A leucine on a short helix marks this site on the winged helix-turn-helix domain-containing protein from Enterobacterales, with hydrophobic strand residues and loops around it. The starting design was an 84-residue helical minibinder.

Target sequence: MSPIEEIRFGEWRLYPALRLLLHRETAVQLTTRAFDVLLELIRAEGEPLSKDMLLTRVWGNEVVEENNLQAQISAIRRVLGKDRNLIVTEFGHGYRFAGILHHPSSSSSPQASPLVQSSALLTPLLGRG

Starting binder: NRKKLKKKMKKLLKKILKLLEEFQKTGASEEVLQLIQQAINAYLNFQYKDSDNYKEDYKKYKKEIVKYIKELEKLKKKLKKKNQ

Modelled complex:
Amino acid sequence: MSPIEEIRFGEWRLYPALRLLLHRETAVQLTTRAFDVLLELIRAEGEPLSKDMLLTRVWGNEVVEENNLQAQISAIRRVLGKDRNLIVTEFGHGYRFAGILHHPSSSSSPQASPLVQSSALLTPLLGRG
Amino acid sequence: NRKKLKKKMKKLLKKILKLLEEFQKTGASEEVLQLIQQAINAYLNFQYKDSDNYKEDYKKYKKEIVKYIKELEKLKKKLKKKNQ
């Protein structure tokens, strides 16, 4: 038994393991690539991710054009609607997620919960650089 | 017509989300996560897929979702008995 990771920002809830995005109580659809881009931006916790980083992390070793990433960003912004400014374009640096994140189910102190089970690729959120 | 069936399907989504909330409190096995994901995927396949056969699709996806909900209810009851 492991906790279900939930990430909250504004009226949105995101469940990575379920690949589920909710707005209030409505399930919202994203393509697989758009979901992965959004999740990478959220997990960067406000740090900009370059276009090359996003392309590598979501498309791996596939050779894709930057306009494919732009299409995914546009799809995410369309889904977010009035909250589209949560995805910020950092000219010369890529994109970042500007939302305030809450992790009510598994968030813990920076001391970090000891990993008590073998599915523990979860790391504490230590954003201090 | 499609709008009416989409509203009925949204009621099933509410049941899935209620179960998700309950399993967030107790934790979830891999089996529970897979069933929830399958139920969500069936919901999304109906709600956002254009289909000439939307009435047949409704019957198909409703049947799938109801089956997954029943299995989740069984697993919830099993977990409650274990925790006592």
């Amino acid at each position: 038994m492991s906790p279900i990771e939930e990430i909250r920002f504004g009226e949105w809830r995101l469940y990575p393991a379920l690949r589920l995005l909710l707005h209030r109580e409505t399930a919202v659809q994203l393509t697989t690539r758009a979901f992965d881009v959004l999740l990478e931006l959220i997990r960067a916790e406000g740090e900009p991710l370059s276009k090359d980083m996003l392309l590598t992390r979501v498309w791996g070793n596939e050779v894709v054009e930057e306009n494919n990433l732009q299409a995914q960003i546009s799809a995410i912004r369309r889904v977010l609607g009035k909250d589209r400014n949560l995805i910020v374009t950092e000219f010369g640096h890529g994109y970042r997620f500007a939302g305030i994140l809450h992790h009510p189910s598994s968030s813990s102190s920076p001391q970090a919960s000891p990993l008590v089970q073998s599915s523990a690729l979860l790391t504490p959120l230590l954003g201090r650089g | 017509n499609r709008k009416k069936l989409k509203k009925k399907m949204k009621k099933l989504l509410k049941k899935i989300l209620k179960l998700l909330e309950e399993f967030q409190k107790t934790g979830a096995s891999e089996e529970v996560l897979q069933l929830i994901q399958q139920a969500i995927n069936a919901y999304l396949n109906f709600q956002y897929k254009d289909s000439d056969n939307y009435k047949e699709d409704y019957k198909k996806y409703k049947k799938e979702i109801v089956k997954y909900i029943k299995e989740l209810e069984k697993l919830k009851k099993k977990l409650k008995k274990k925790n006592q």

That leucine, target Leu18, met the binder's first two helices. To one side lay the target's Met1 and Ile4, and to the other its Leu20, Leu22 and the loop from Glu25 to Gln29. All structures and binding outcomes here were computed from models of the interface, and none was measured. Each variant was made from the best design so far, called the reference, and compared with it.

The Leu20Ala, Ile40Arg mutant was predicted to bind the target far less avidly than the reference. Binder Leu20, on helix 1, had rested against target Ile4, Tyr15 and Leu18, while Ile40, on helix 2, had met the target's own Leu20. The variant could not be placed reliably on the target. Shrinking one hydrophobic side chain and charging the other probably disrupted the middle of the interface. Neither change was kept.

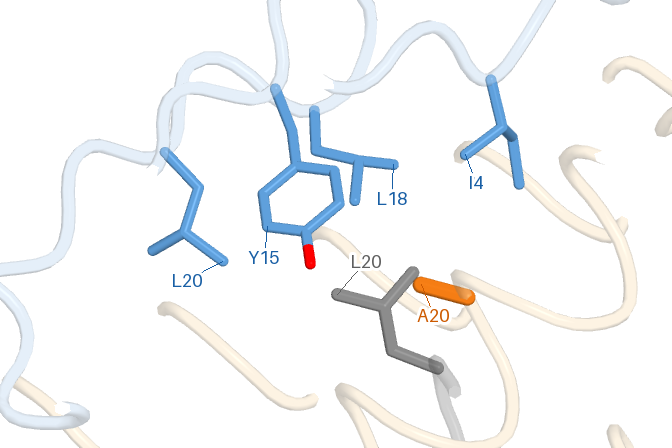
Leu20Ala beside target Ile4, Tyr15, Leu18 and Leu20, with the old side chain gray, the new one orange and target residues blue. Throughout, dashed lines are the polar contacts of just the one model drawn; the discussion ignores those that don't recur across predictions.

Predicted binding after Leu13Phe and Val32Ile improved. On helix 1, Leu13 had lain against target Thr26 and Ala27, whereas the phenylalanine ring spanned Ala27 and Leu22, a plausible hydrophobic partner. Ile32, on helix 2, grazed target Met1, where valine had made no lasting contact. Binder Lys14 and Leu17 also engaged target Glu25, while Tyr43 and Leu44 loosened from target Ala27. The gain could not be assigned to either change, and both entered the reference.

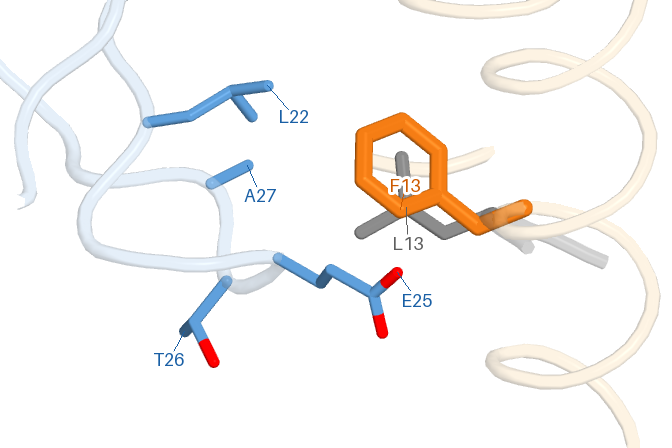
Leu13Phe with target Leu22, Glu25, Thr26 and Ala27.

The Ser29Asn, Asn53Asp variant, set against the reference, was modelled as a roughly equivalent binder. In the loop after helix 1, asparagine lay more fully against target Met1 than serine had. Binder position 53, in another loop, stayed clear of the target with either side chain. The closer fit at Met1 brought no evident benefit, and the reference stood.

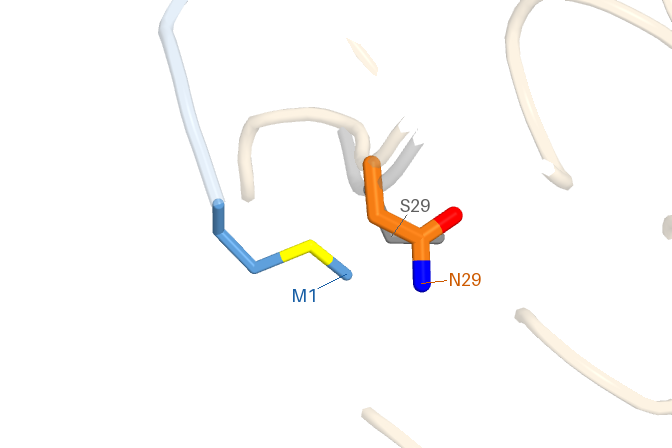
Ser29Asn next to target Met1.

Leu17Glu and Phe23Tyr, both in helix 1, were expected to lower affinity sharply. Leu17 had covered target Leu22 and Glu25. Glutamate instead formed a salt bridge with target Arg13, and binder Glu21 lost its own bridge to that arginine. Hydrogen bonds from binder Lys10 to target Thr26 and from binder Gln37 to the target Leu18 backbone also disappeared. Position 23 only brushed target Ile4 with either ring, so the contacts changed mainly around position 17, though that did not establish the cause. The pair was dropped.

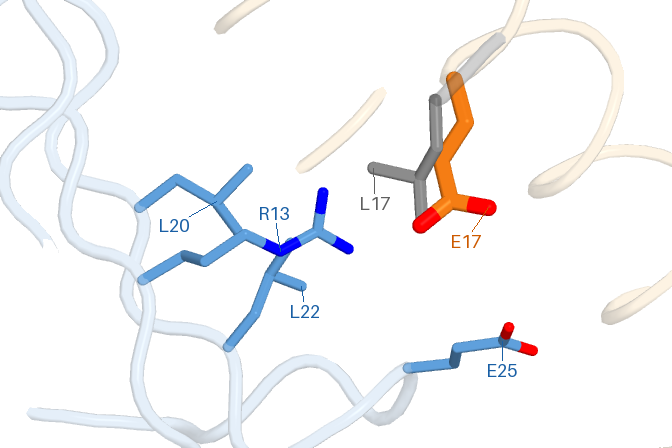
Leu17Glu among target Arg13, Leu20, Leu22 and Glu25.

The Leu33Asn, Tyr48Leu mutant was predicted to bind much less avidly than the reference. Binder Tyr48 had hydrogen-bonded to the backbone of target Ala27 while leaning on Gln29. Leucine kept the Gln29 contact but had no hydroxyl for the bond. On helix 2, Asn33 still met target Ile4, now presenting a polar amide to a hydrocarbon side chain. Either mismatch could have been costly, and neither change was retained.

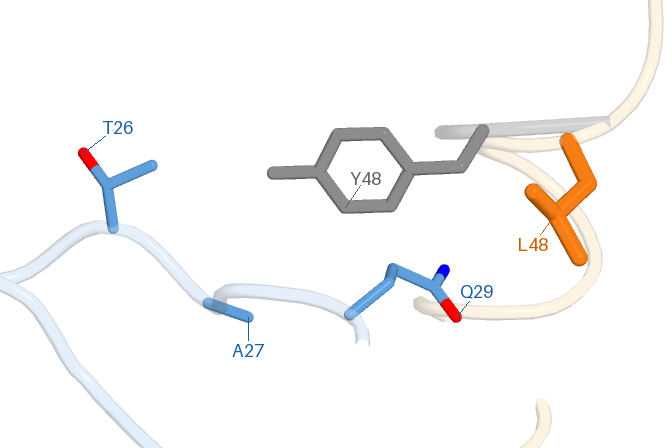
Tyr48Leu beside target Thr26, Ala27 and Gln29.

Computed binding after Glu21His and Leu44Glu deteriorated. On helix 1, histidine replaced the salt bridge to target Arg13 with a hydrogen bond. On helix 2, glutamate gave up the light contact that Leu44 had made with target Ala27 and Gln29. Binder Lys10 and Lys14 also lost their links to target Thr26 and Glu25. Several small losses may have added up, and the reference stayed as it was.

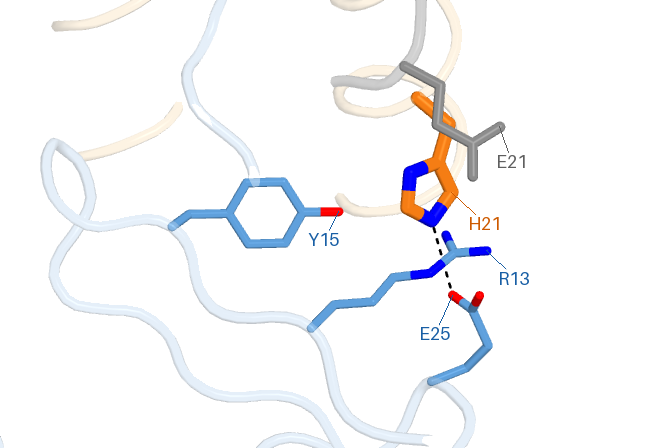
Glu21His with target Arg13, Tyr15 and Glu25.

The Ile40Tyr, Tyr48Arg variant was modelled as a far weaker binder than the reference. Ile40 had touched both Leu18 and Leu20 of the target, but the bulkier tyrosine met only Leu20. Arg48 made no bond to the target Ala27 backbone and merely skimmed Gln29. Arginine can donate hydrogen bonds, but its flexible chain apparently did not reproduce the placement of the tyrosine hydroxyl. Both changes were discarded.

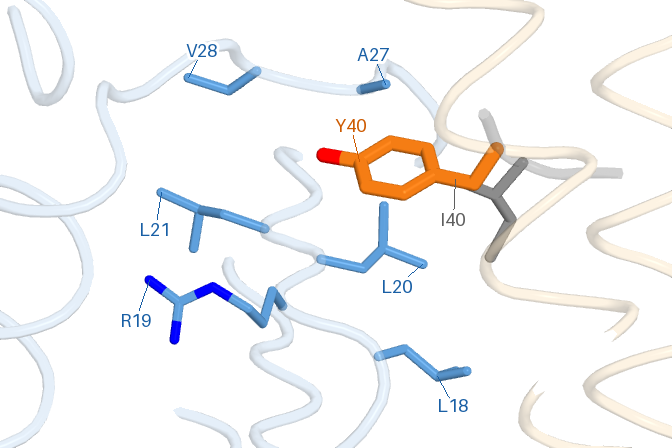
Ile40Tyr near target Leu18, Leu20, Ala27 and Val28.

Ile40Met and Leu79Lys were expected to reduce affinity greatly. Methionine, like tyrosine before it, kept target Leu20 and lost Leu18, which suggested that the branched shape of isoleucine mattered as well as its hydrophobicity. On helix 3, Lys79 still lay against target Met1 but brought a charge to a nonpolar contact. Binder Tyr43 and Leu44 settled onto target Ala27 without making up the loss, and the pair was not kept.

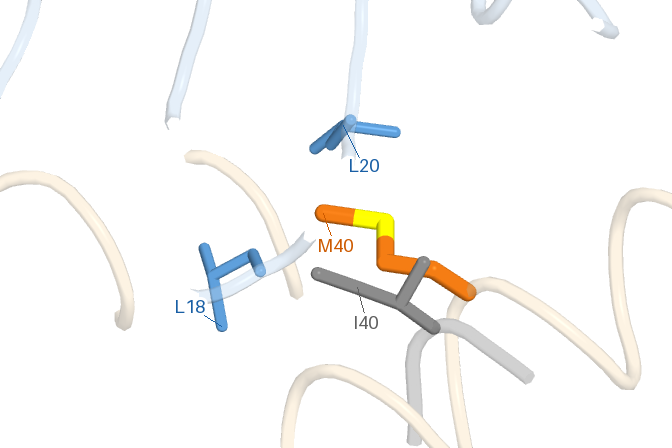
Ile40Met beside target Leu18 and Leu20.

The Phe13Leu, Leu17Asp mutant was predicted to bind about as well as the reference. Binder Leu13 returned to target Thr26 and Ala27, and Asp17 exchanged target Leu22 and Glu25 for a salt bridge to Arg13, which binder Glu21 again lost. New contacts from binder Leu33 to target Leu18, and from binder Tyr43 and Leu44 to target Ala27, may have compensated. An acid at position 17 was therefore tolerable in this setting, and the same salt-bridge swap could not by itself explain the earlier Leu17Glu, Phe23Tyr result. The reference was unchanged.

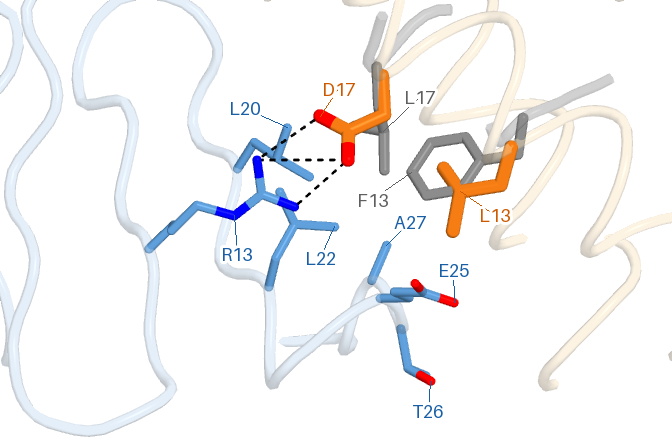
Phe13Leu and Leu17Asp with target Arg13, Leu22, Glu25, Thr26 and Ala27.

Predicted binding after Phe23Ile and Leu44Tyr declined. Binder position 23 remained at the fringe of target Ile4. Tyr44 engaged the target much more than leucine had, lying along Ala27, Val28 and Gln29 and hydrogen-bonding to the Val28 backbone. However, binder Phe13 lost its hold on target Leu22 and Ala27. The new ring may have gained its place on the loop at the expense of Phe13, and neither change went forward.

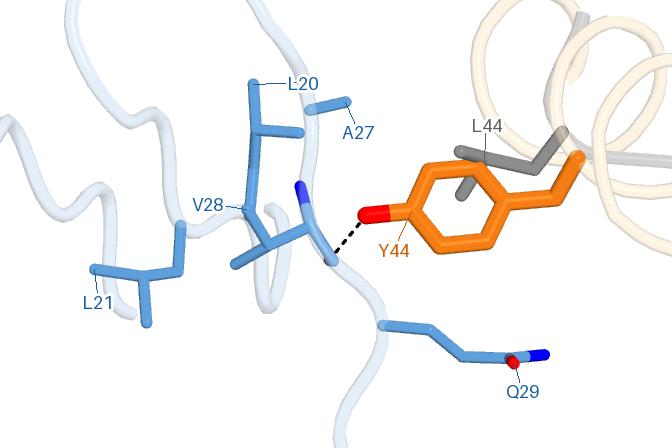
Leu44Tyr near target Leu20, Leu21, Ala27, Val28 and Gln29.

The Ile32His, Tyr48Leu variant, set against the reference, was computed to be a much weaker binder. His32 lost the faint contact with target Met1. Leu48 again lacked the bond to the target Ala27 backbone, and this time hardly reached Gln29. Tyr48 replacements had now accompanied large predicted losses with different partner changes, which implicated the tyrosine without isolating it. The variant was set aside.

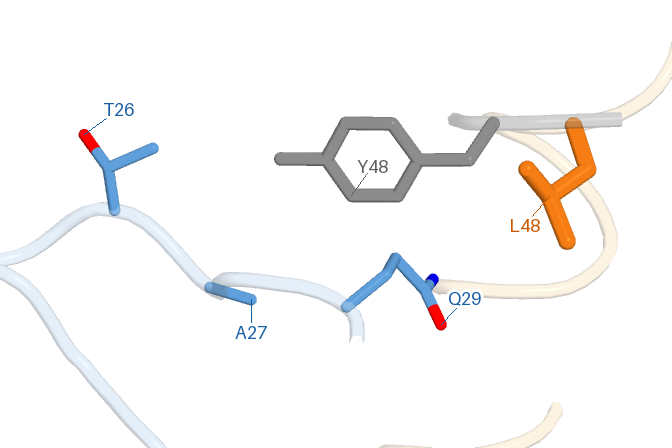
Tyr48Leu against target Thr26, Ala27 and Gln29.

Ser29Asn and Ile36Leu were expected to raise affinity. Binder Asn29 again lay against target Met1. On helix 2, Leu36 met target Leu18 as isoleucine had, and binder Tyr43 regained target Ala27. The gain came despite the loss of polar links from binder Lys10, Lys14 and Gln37. Since Ser29Asn had made little difference alongside Asn53Asp, Ile36Leu was the likelier source, perhaps through a better fit against Leu18 or leucine's stronger preference for helices. Both changes joined the reference.

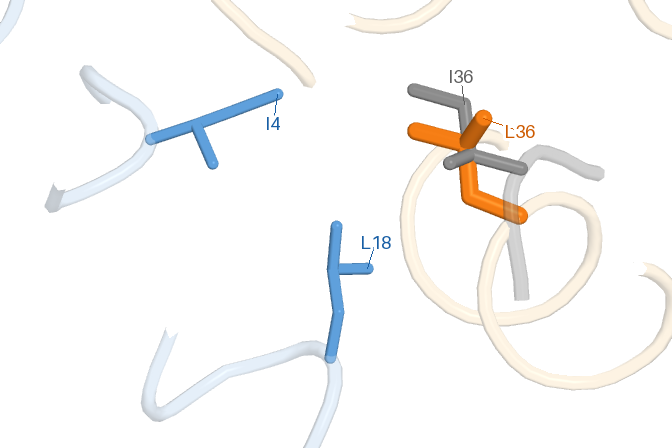
Ile36Leu beside target Ile4 and Leu18.

The Gln24Asp, Ala28Val mutant was predicted to bind less avidly than the reference. Gln24, on helix 1, had hydrogen-bonded to target Glu6. The shorter aspartate lost that bond, only grazed target Ile4, and may have been repelled by the glutamate. In the following loop, Val28 preserved both the backbone hydrogen bond to target Ser2 and the contact with Ile4. Binder Leu33 came away from Ile4, possibly crowded by the valine. The pair was rejected.

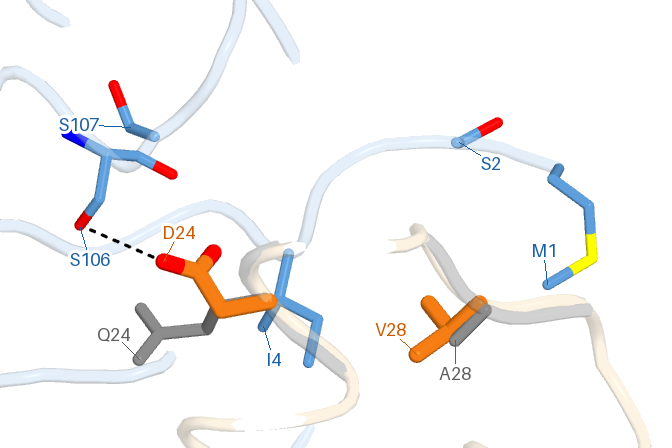
Ala28Val and Gln24Asp near target Met1, Ser2 and Ile4, with the old binder laid onto the new pose.

Modelled binding after Phe13Val and Leu44Ser deteriorated severely. Binder Val13 no longer reached target Leu22 and scarcely met Ala27, while Ser44 left Ala27 for a glancing contact with Gln29. Binder Tyr48 also lost its bond to the Ala27 backbone. Shortening both side chains probably left this target loop poorly supported, and neither change was adopted.

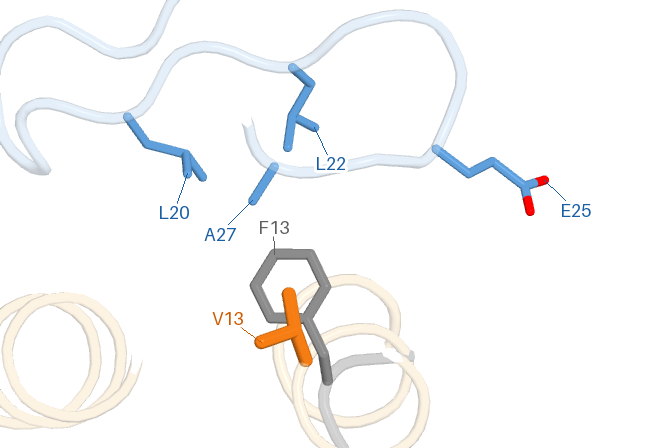
Phe13Val with target Leu20, Leu22, Glu25 and Ala27.

The Gln37Arg, Asn41Gln variant, set against the reference, was predicted to be a stronger binder. Both positions lay on helix 2. Arg37 kept the contact with target Leu18 and added a hydrogen bond to the backbone of target Ala17, a role suited to a long aliphatic stem with a polar tip. Position 41 had no stable target contact before or after, and binder Glu21 lost its salt bridge to target Arg13. The contacts pointed to the arginine, although it was not tested alone. Both changes were carried forward.

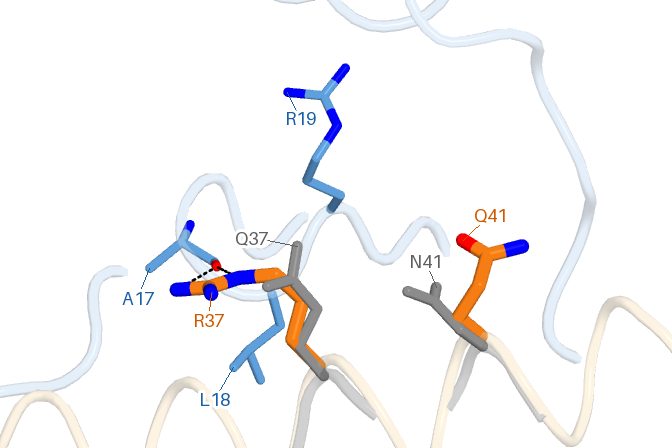
Gln37Arg and Asn41Gln beside target Ala17, Leu18 and Arg19.

Leu17Glu and Leu20Tyr were expected to lower affinity steeply. The binder adopted a different pose. Its Glu17 left target Leu22 for Ser2, Pro3 and Ile4, hydrogen-bonding to Ser2, while its Tyr20 kept target Ile4 and Leu18 but traded Tyr15 for Pro3. The ring may have been too large for the space that leucine had filled, though the glutamate could also have driven the shift. The reference was retained.

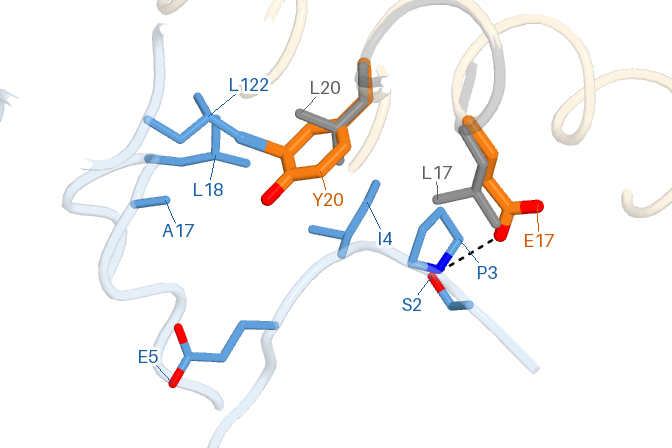
Leu20Tyr and Leu17Glu near target Ser2, Pro3, Ile4 and Leu18, with the old binder laid onto the new pose.

The Phe13Tyr, Leu20Ile mutant was predicted to bind much as the reference did. Binder Tyr13 stayed on target Ala27 and gave up Leu22, but hydrogen-bonded to the backbones of Glu25 and Ala27. Binder Ile20 held target Tyr15 and Leu18 while losing Ile4, and Tyr43 slipped off target Ala27. The new bonds may have balanced the lost hydrophobic contacts, and the changes were not taken up.

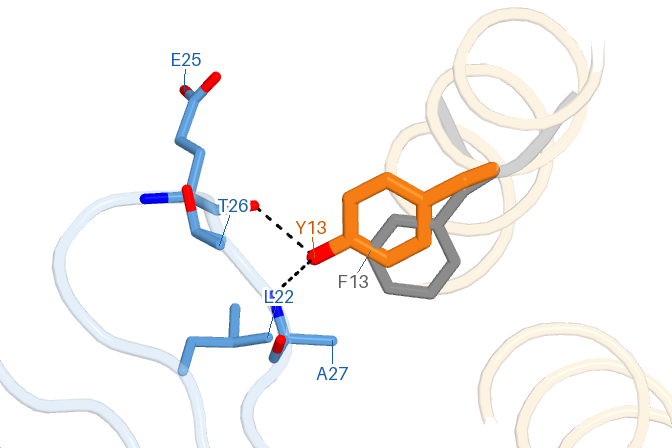
Phe13Tyr with target Leu22, Glu25, Thr26 and Ala27, the old binder laid onto the new pose.

The best design overall carried Leu13Phe, Ser29Asn, Val32Ile, Ile36Leu, Gln37Arg and Asn41Gln. It had a confidently modelled interface and was predicted to bind far better than the start.

Final binder: NRKKLKKKMKKLFKKILKLLEEFQKTGANEEILQLLRQAIQAYLNFQYKDSDNYKEDYKKYKKEIVKYIKELEKLKKKLKKKNQ

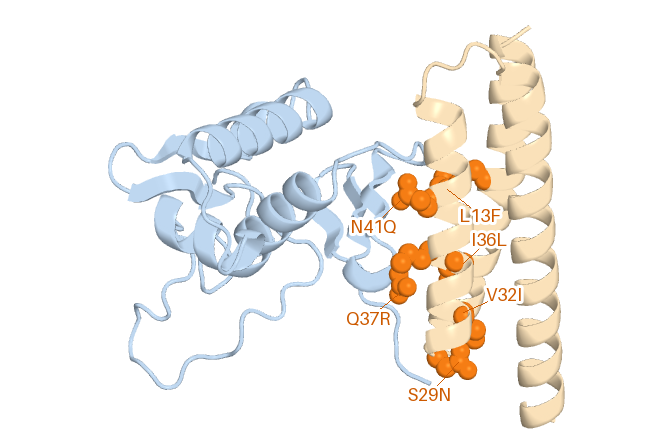
The whole final complex, with the target pale blue, the binder pale orange and side chains that differ from the start as orange spheres.

Because changes came in pairs, the preferences at single positions remained inferences. The predictions favored medium-sized aliphatic side chains around target Leu18: leucine or isoleucine at binder position 20, leucine at 36, and isoleucine at 40, which also reached target Leu20. Arginine at 37 added a bond to the target Ala17 backbone. Around target Ala27, they favored Tyr48 for its backbone hydrogen bond, leucine at 44, and a large side chain at 13, where phenylalanine, tyrosine and leucine all served. Toward target Met1 and Ile4, the best design kept Gln24, Ala28, Leu33 and Leu79. Binder Leu17 covered target Leu22, though aspartate was tolerated there alongside Leu13.

The predictions disfavored variants that replaced Tyr48, Ile40 or Leu44, put alanine or tyrosine at 20, shortened position 13 to valine, or placed glutamate at 17. Peripheral salt bridges appeared dispensable, and added contacts were no guarantee of a predicted gain when existing hydrophobic ones were lost.